The starting design was a 68-residue helical minibinder set against the Activator of Hsp90 ATPase homologue 1/2-like C-terminal domain-containing protein of Arenimonas malthae. Every structure and binding effect described here was computed, not measured.

Target sequence: MGKEVVLAAAPARVFAALVEPAQLTAFWPFTAVESSGVVGGPIVFHGEVGGEAFTDHGVIEAFEPARHFRYRYWSTNHGTEDRPENRMVVDYRLQAEGEGCRLSVTHENLLDAGRVAMMGGVWDYLLGQLRSHVESASVG

Starting binder sequence: MSRKEKIKEEIMKKFKEIMKNYKDMTEEEKIKAVEKFYKYLAEQLDKYGEPEVIAKALFDAGVYLQKL

Co-folded model of the target and the binder:
């Protein structure tokens, strides 16, 4: 699954929104986020659906301010064991485009075509929320 | 239960119905099931006019699908 959007916000602003726990819980439907902010360190997302909690257990693989953020994770919500072959990858790449940012997102190892199709719409929603968040800043 | 919570529950019930035999579906059947759910969401948006509620239900459905 891959998406690309142009955001009316600088790459550094978009990057901060994607990596800072306090920002992530403000615009995305996670209950908590804990992040080491270092390659090889943990990143953990907590969420809830229908009263059932889930936890995404990740390791940061790239953390390049204003350019690249990537993590590999396994979720307690997956129907698999936590093994290397069952982990999923989220990759964000950012490029300056005028005064804004071209953001490219991939979400890999989604297991089957139905999950790939479903996550396409979920990412459209998530990217819409990100856009509203980073573009809502005061234009002074 | 609030109106928005009732709408989300209705949508999740329909999602679970559509995806009941998901793991036994072919790859093509899985794609068609997702397309059916998206068509249903468009109808719910027209019916209720609650785009944020519909979008949150979509997110929740995506999380639930990972369990299957």
């Amino acid at each position: 699954m891959g998406k690309e959007v142009v955001l009316a916000a600088a790459p550094a602003r978009v990057f901060a929104a994607l990596v800072e726990p306090a920002q992530l819980t403000a615009f995305w439907p996670f209950t908590a986020v804990e992040s080491s902010g270092v390659v090889g360190g943990p990143i953990v997302f907590h969420g809830e659906v229908g009263g059932e909690a889930f936890t995404d257990h990740g390791v940061i693989e790239a953390f390049e301010p204003a350019r690249h953020f990537r993590y590999r994770y396994w979720s307690t919500n997956h129907g698999t064991e936590d093994r290397p072959e069952n982990r999923m990858v989220v990759d964000y790449r950012l490029q300056a485009e005028g005064e804004g940012c071209r953001l490219s997102v991939t979400h890999e190892n989604l297991l089957d075509a139905g999950r790939v199709a479903m996550m396409g719409g979920v990412w459209d929603y998530l990217l819409g929320q990100l856009r509203s968040h980073v573009e809502s800043a005061s234009v002074g | 239960m609030s109106r928005k919570e009732k709408i989300k529950e209705e949508i999740m019930k329909k999602f679970k119905e559509i995806m009941k035999n998901y793991k036994d579906m072919t790859e093509e059947e899985k794609i068609k099931a997702v397309e059916k759910f998206y068509k249903y969401l468009a109808e719910q948006l027209d019916k209720y006019g609650e785009p944020e509620v519909i979008a949150k239900a979509l997110f929740d459905a995506g999380v639930y699908l990972q369990k299957l």

The binder's first two helices lay along the target from Asp112 to Gly121. Its third helix reached from target Pro29 and Tyr125, past Val49 and Phe54, to the loop carrying Asn77. Each candidate was made from, and compared with, the best design so far, called the parent sequence.

## Candidate 1

Mutating binder Glu27 to Ile and Leu65 to Ser was predicted to destabilize the complex severely. Glu27 had touched target Asp112 and hydrogen-bonded to the backbone of Ala113, whereas Ile only grazed Ala113. Ser65 kept a backbone hydrogen bond to target Arg115 but lost leucine's side-chain contact with Arg115 and Met118. Either loss could have mattered, and the pair was dropped.

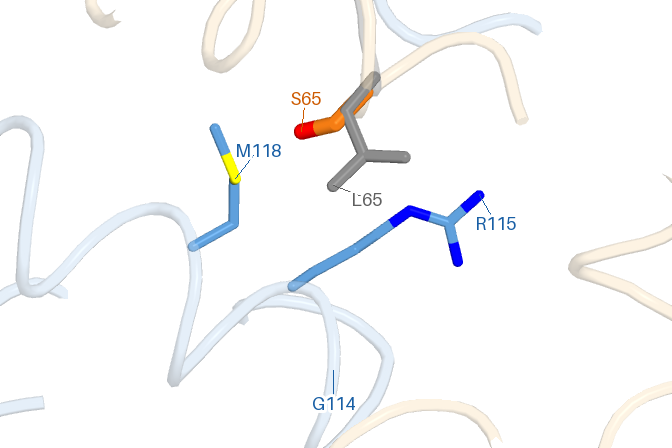
Binder Leu65 to Ser beside target Gly114, Arg115 and Met118, with the old side chain gray, the new one orange and target residues blue. Each close-up shows one of several predicted models, with close polar atoms joined by dashes; a bond that most other predictions lack is treated as absent in the text.

## Candidate 2

With binder Gln66 to Trp, predicted binding was essentially unchanged. Gln had rested against target His78 and made a backbone hydrogen bond with Gly79. Trp lost that bond but spread across Asn77, His78, Met88, Leu110, Leu111, Arg115 and Met119. The broader footprint brought no evident gain, so Gln stayed.

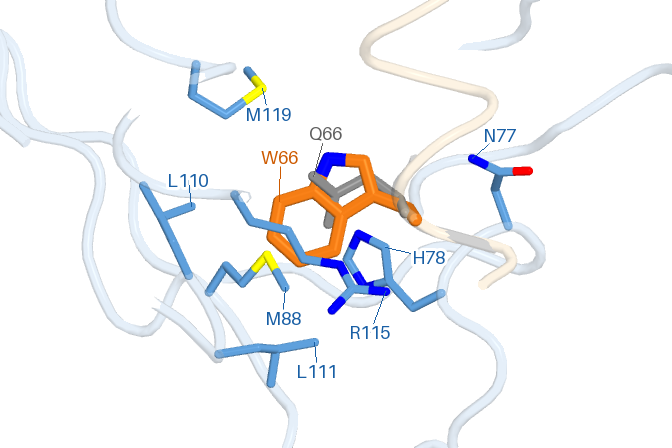
Binder Gln66 to Trp among target Asn77, His78, Met88, Arg115 and Met119.

## Candidate 3

Predicted affinity fell sharply for binder Val34 to Trp with Ala61 to Val. Val34 had nestled against target Gly114, Ala117 and Met118. Trp still reached them, but binder Tyr22 lost its hold on target Asp112, and binder Phe15 left Met118. Position 61 had scarcely met the target and now made no lasting contact. The bulky ring may have pushed its neighbours away, though the mutations were not separated. Neither was kept.

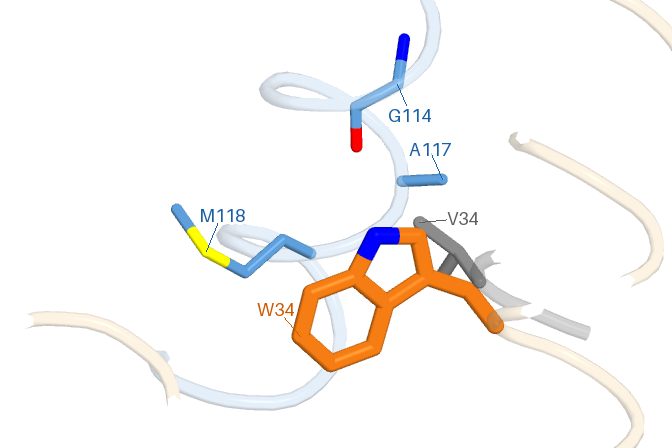
Binder Val34 to Trp against target Gly114, Ala117 and Met118.

## Candidate 4

Binder Ala55 to Leu left predicted affinity about level. Both side chains leaned on target Tyr125, and the longer one found no new partner, while binder Gln66 lost its bond to target Gly79. The parent sequence stood.

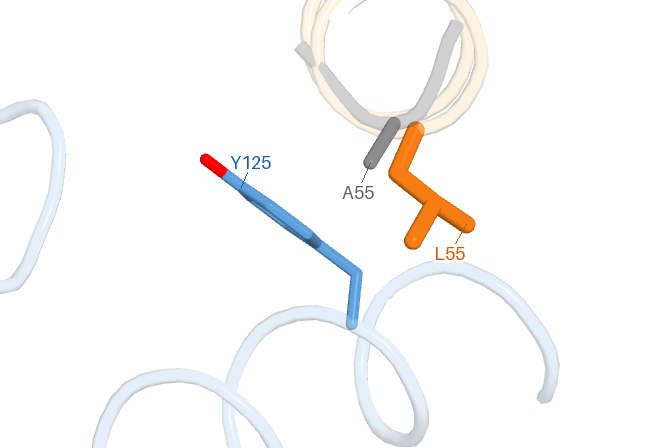
Binder Ala55 to Leu next to target Tyr125.

## Candidate 5

Changing binder Lys67 to Gln made little difference to predicted binding. Gln retained the contact with target Asn77 but gave up the salt bridge to Glu52, suggesting that this charge pair contributed little. Lys remained.

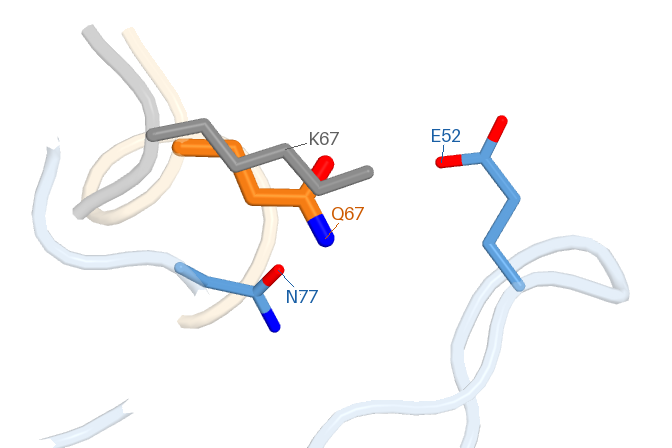
Binder Lys67 to Gln near target Glu52 and Asn77.

## Candidate 6

Binder Phe59 to Trp was predicted to stabilize the complex. Phe, on the third helix, had sat against target Pro29, Tyr125 and Leu126. Trp kept these partners and also reached Phe30 and Val122. The larger ring probably filled this hydrophobic patch more completely, and the gain came despite losing the bond between binder Gln66 and target Gly79. This became the parent sequence.

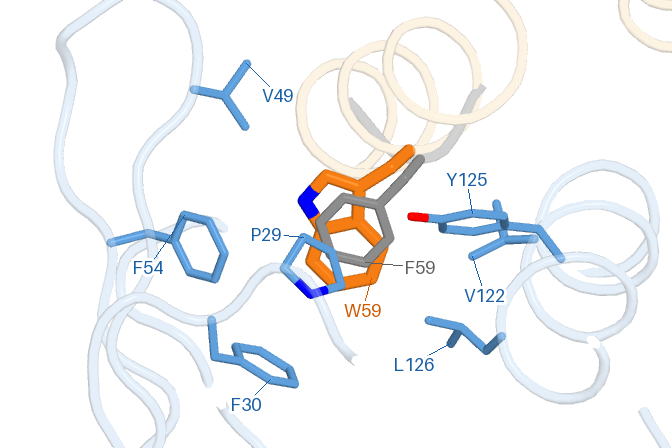
Binder Phe59 to Trp among target Pro29, Phe30, Val122, Tyr125 and Leu126.

## Candidate 7

Binder Tyr22 to Gln, together with Lys67 to His, greatly reduced predicted binding. From the first helix, Tyr22 had covered target Asp112 and Gly114 and hydrogen-bonded to Asp112 and the Arg115 backbone. Gln merely brushed Arg115. His67 still touched target Asn77 but lost a backbone bond to it, along with the Glu52 salt bridge. Since that bridge had seemed dispensable earlier, Tyr22 was the likelier cause, although histidine was never tried alone. Both mutations were discarded.

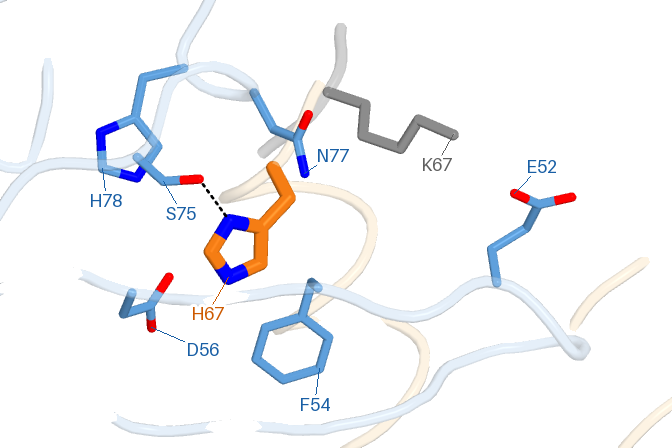
Binder Lys67 to His near target Glu52, Phe54, Asn77 and His78.

## Candidate 8

For binder Val63 to Leu, predicted affinity held steady. Either residue lay against target Val49 and Phe54 and made a backbone hydrogen bond to Asn77. This nonpolar surface apparently suited both equally, and Val stayed.

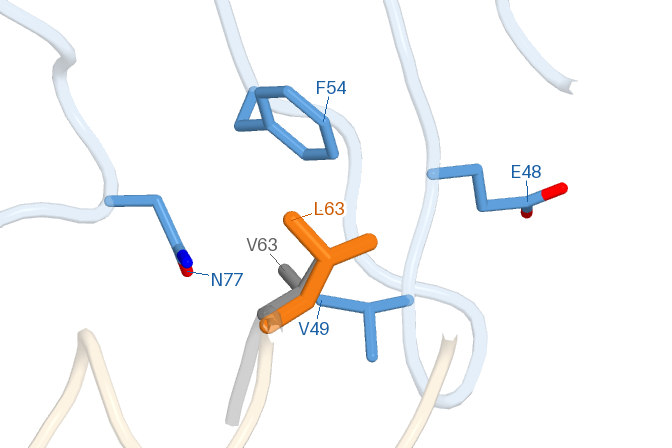
Binder Val63 to Leu beside target Val49, Phe54 and Asn77.

## Candidate 9

Binder Phe37 to Leu had no clear effect on predicted binding. Leu took over the contact with target Met118, so an aromatic ring seemed unnecessary here. Elsewhere, binder Phe15 left Met118 and binder Tyr64 met target Val49. The mutation was not adopted.

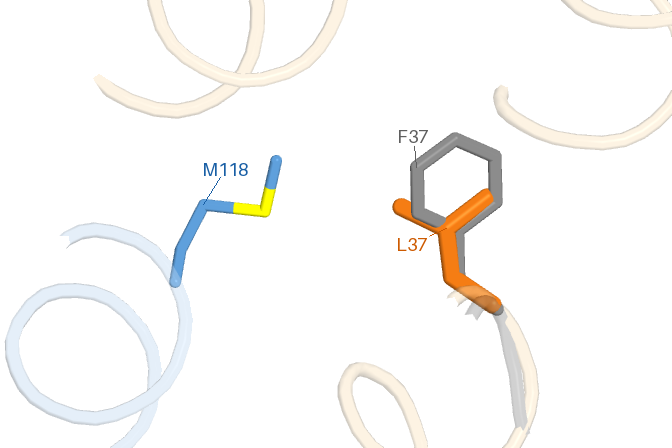
Binder Phe37 to Leu against target Met118.

## Candidate 10

Shortening binder Glu27 to Asp left predicted binding much as it was. Asp still touched target Ala113, but lost the hydrogen bond to its backbone and no longer approached the negative Asp112. Relief of repulsion may have offset the missing bond. Glu was retained.

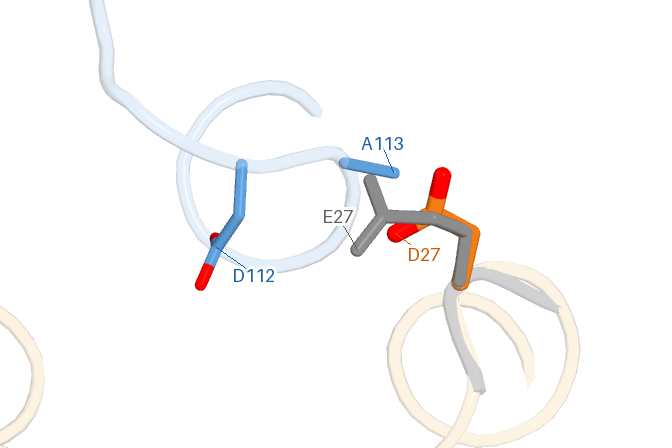
Binder Glu27 to Asp near target Asp112 and Ala113.

## Candidate 11

Binder Asp60 to Arg neither raised nor lowered predicted affinity appreciably. Both residues rested on target Val49 without forming a salt bridge, which may explain why reversing the charge mattered so little. Asp stayed.

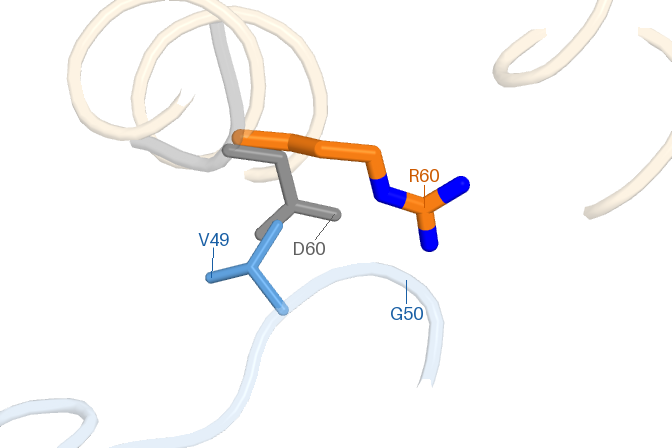
Binder Asp60 to Arg beside target Val49 and Gly50.

## Candidate 12

Predicted affinity rose with binder Ala55 to Gly and Tyr64 to Glu. Gly gave up most of alanine's contact with target Tyr125, while Glu settled against Val49, where Tyr had made no stable contact. Binder Leu58 also parted from target Met118. These shifts did not readily explain the gain, and neither mutation could be credited alone. Both entered the parent sequence.

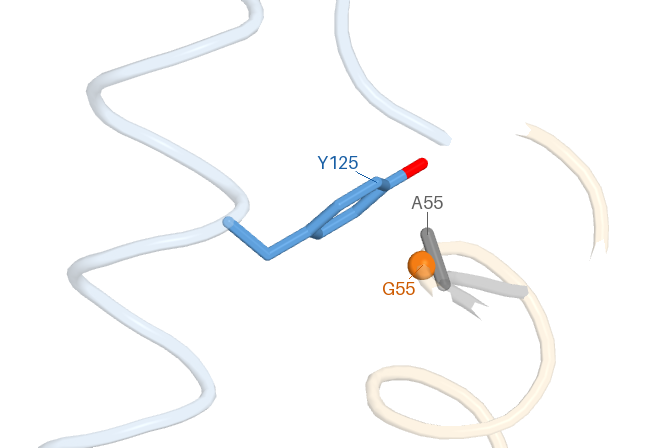
Binder Ala55 to Gly next to target Tyr125.

## Candidate 13

Binder Tyr22 to Glu was predicted to destabilize the complex. Glu formed a salt bridge with target Arg115, but sacrificed tyrosine's hydrogen bonds and its fit over Asp112 and Gly114, and put a negative charge near Asp112. Binder Gln66 also lost hold of Arg115. As the uncharged Gln in candidate 7 had also accompanied a fall, losing the ring and hydroxyl probably mattered beyond any repulsion. Tyr stayed.

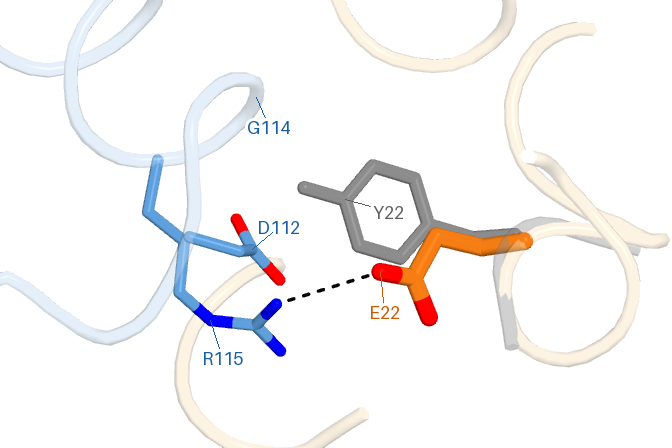
Binder Tyr22 to Glu among target Asp112, Gly114 and Arg115.

## Candidate 14

After binder Gln44 to Met, predicted binding was about the same. Neither side chain engaged the target from this spot on the second helix, and the parent sequence was kept.

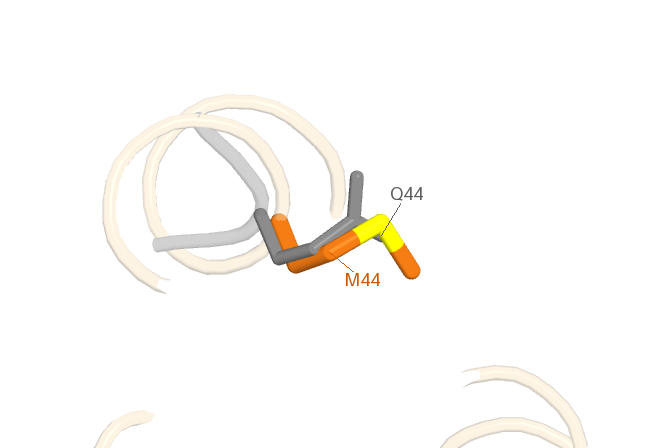
Binder Gln44 to Met, with no target residue close enough to be drawn.

## Candidate 15

Binder Val34 to Phe caused a steep fall in predicted affinity. Phe met the same target residues as Val, namely Gly114, Ala117 and Met118, but binder Phe37 and Tyr38 lost their side-chain contact with Met118. Taken with Trp in candidate 3, this suggested that the helices sat too close here for an aromatic ring. Val remained.

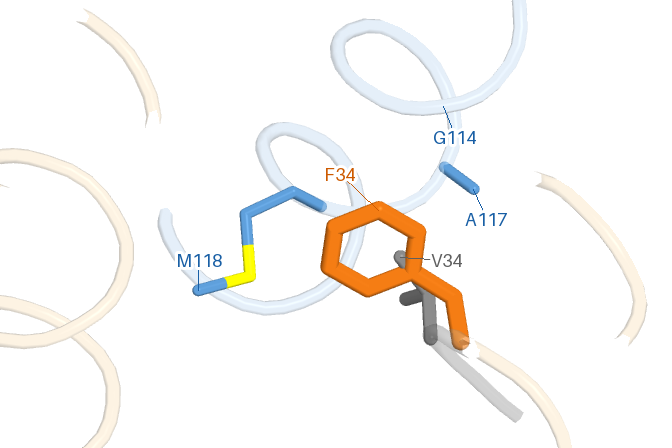
Binder Val34 to Phe against target Gly114, Ala117 and Met118.

## Candidate 16

With binder Tyr38 to Asp, predicted binding hardly moved. Tyr had lain on target Met118 and Gly121 and hydrogen-bonded to the backbone there and at Ala117, while Asp made no lasting contact. The contacts did not explain why this loss was tolerated. Tyr was kept.

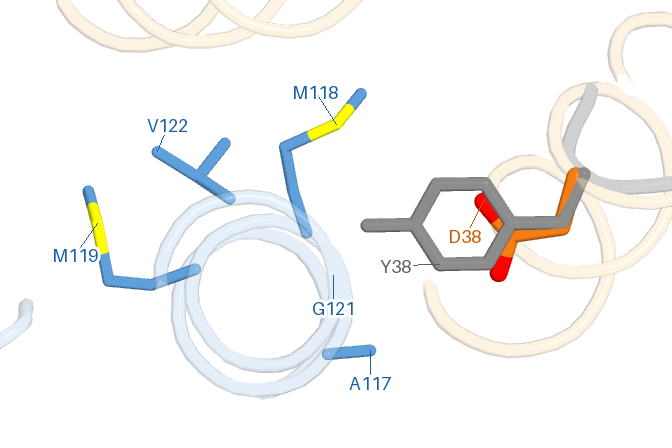
Binder Tyr38 to Asp near target Ala117, Met118 and Gly121.

## What the predictions favored

The best design overall was candidate 12, carrying Ala55 to Gly, Phe59 to Trp and Tyr64 to Glu. Its predicted binding was greatly improved over the start, and its interface was modelled with confidence.

Final binder sequence: MSRKEKIKEEIMKKFKEIMKNYKDMTEEEKIKAVEKFYKYLAEQLDKYGEPEVIGKALWDAGVELQKL

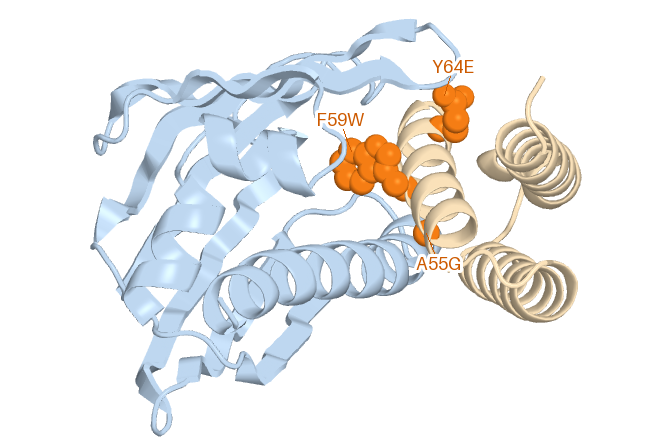
The whole final complex, with the target pale blue, the binder pale orange and side chains that differ from the start as orange spheres.

The predictions favored a large aromatic, Trp, at binder position 59, filling the patch formed by target Pro29, Phe30, Val122, Tyr125 and Leu126. They favored Tyr at 22, covering and hydrogen-bonding to the stretch from target Asp112 to Arg115, and a compact Val at 34 against Gly114, Ala117 and Met118. Gly55 and Glu64 were supported only as a pair.

Binder positions 37 and 63 accepted Leu against nonpolar target surface, and the single mutations tried at 27, 38, 44, 55, 60, 66 and 67 changed little. The things to avoid were aromatic bulk at 34, trading Tyr22 for a smaller polar or acidic residue, and combining Ile27 with Ser65, which stripped contacts from both ends of the target's Asp112 to Met118 stretch.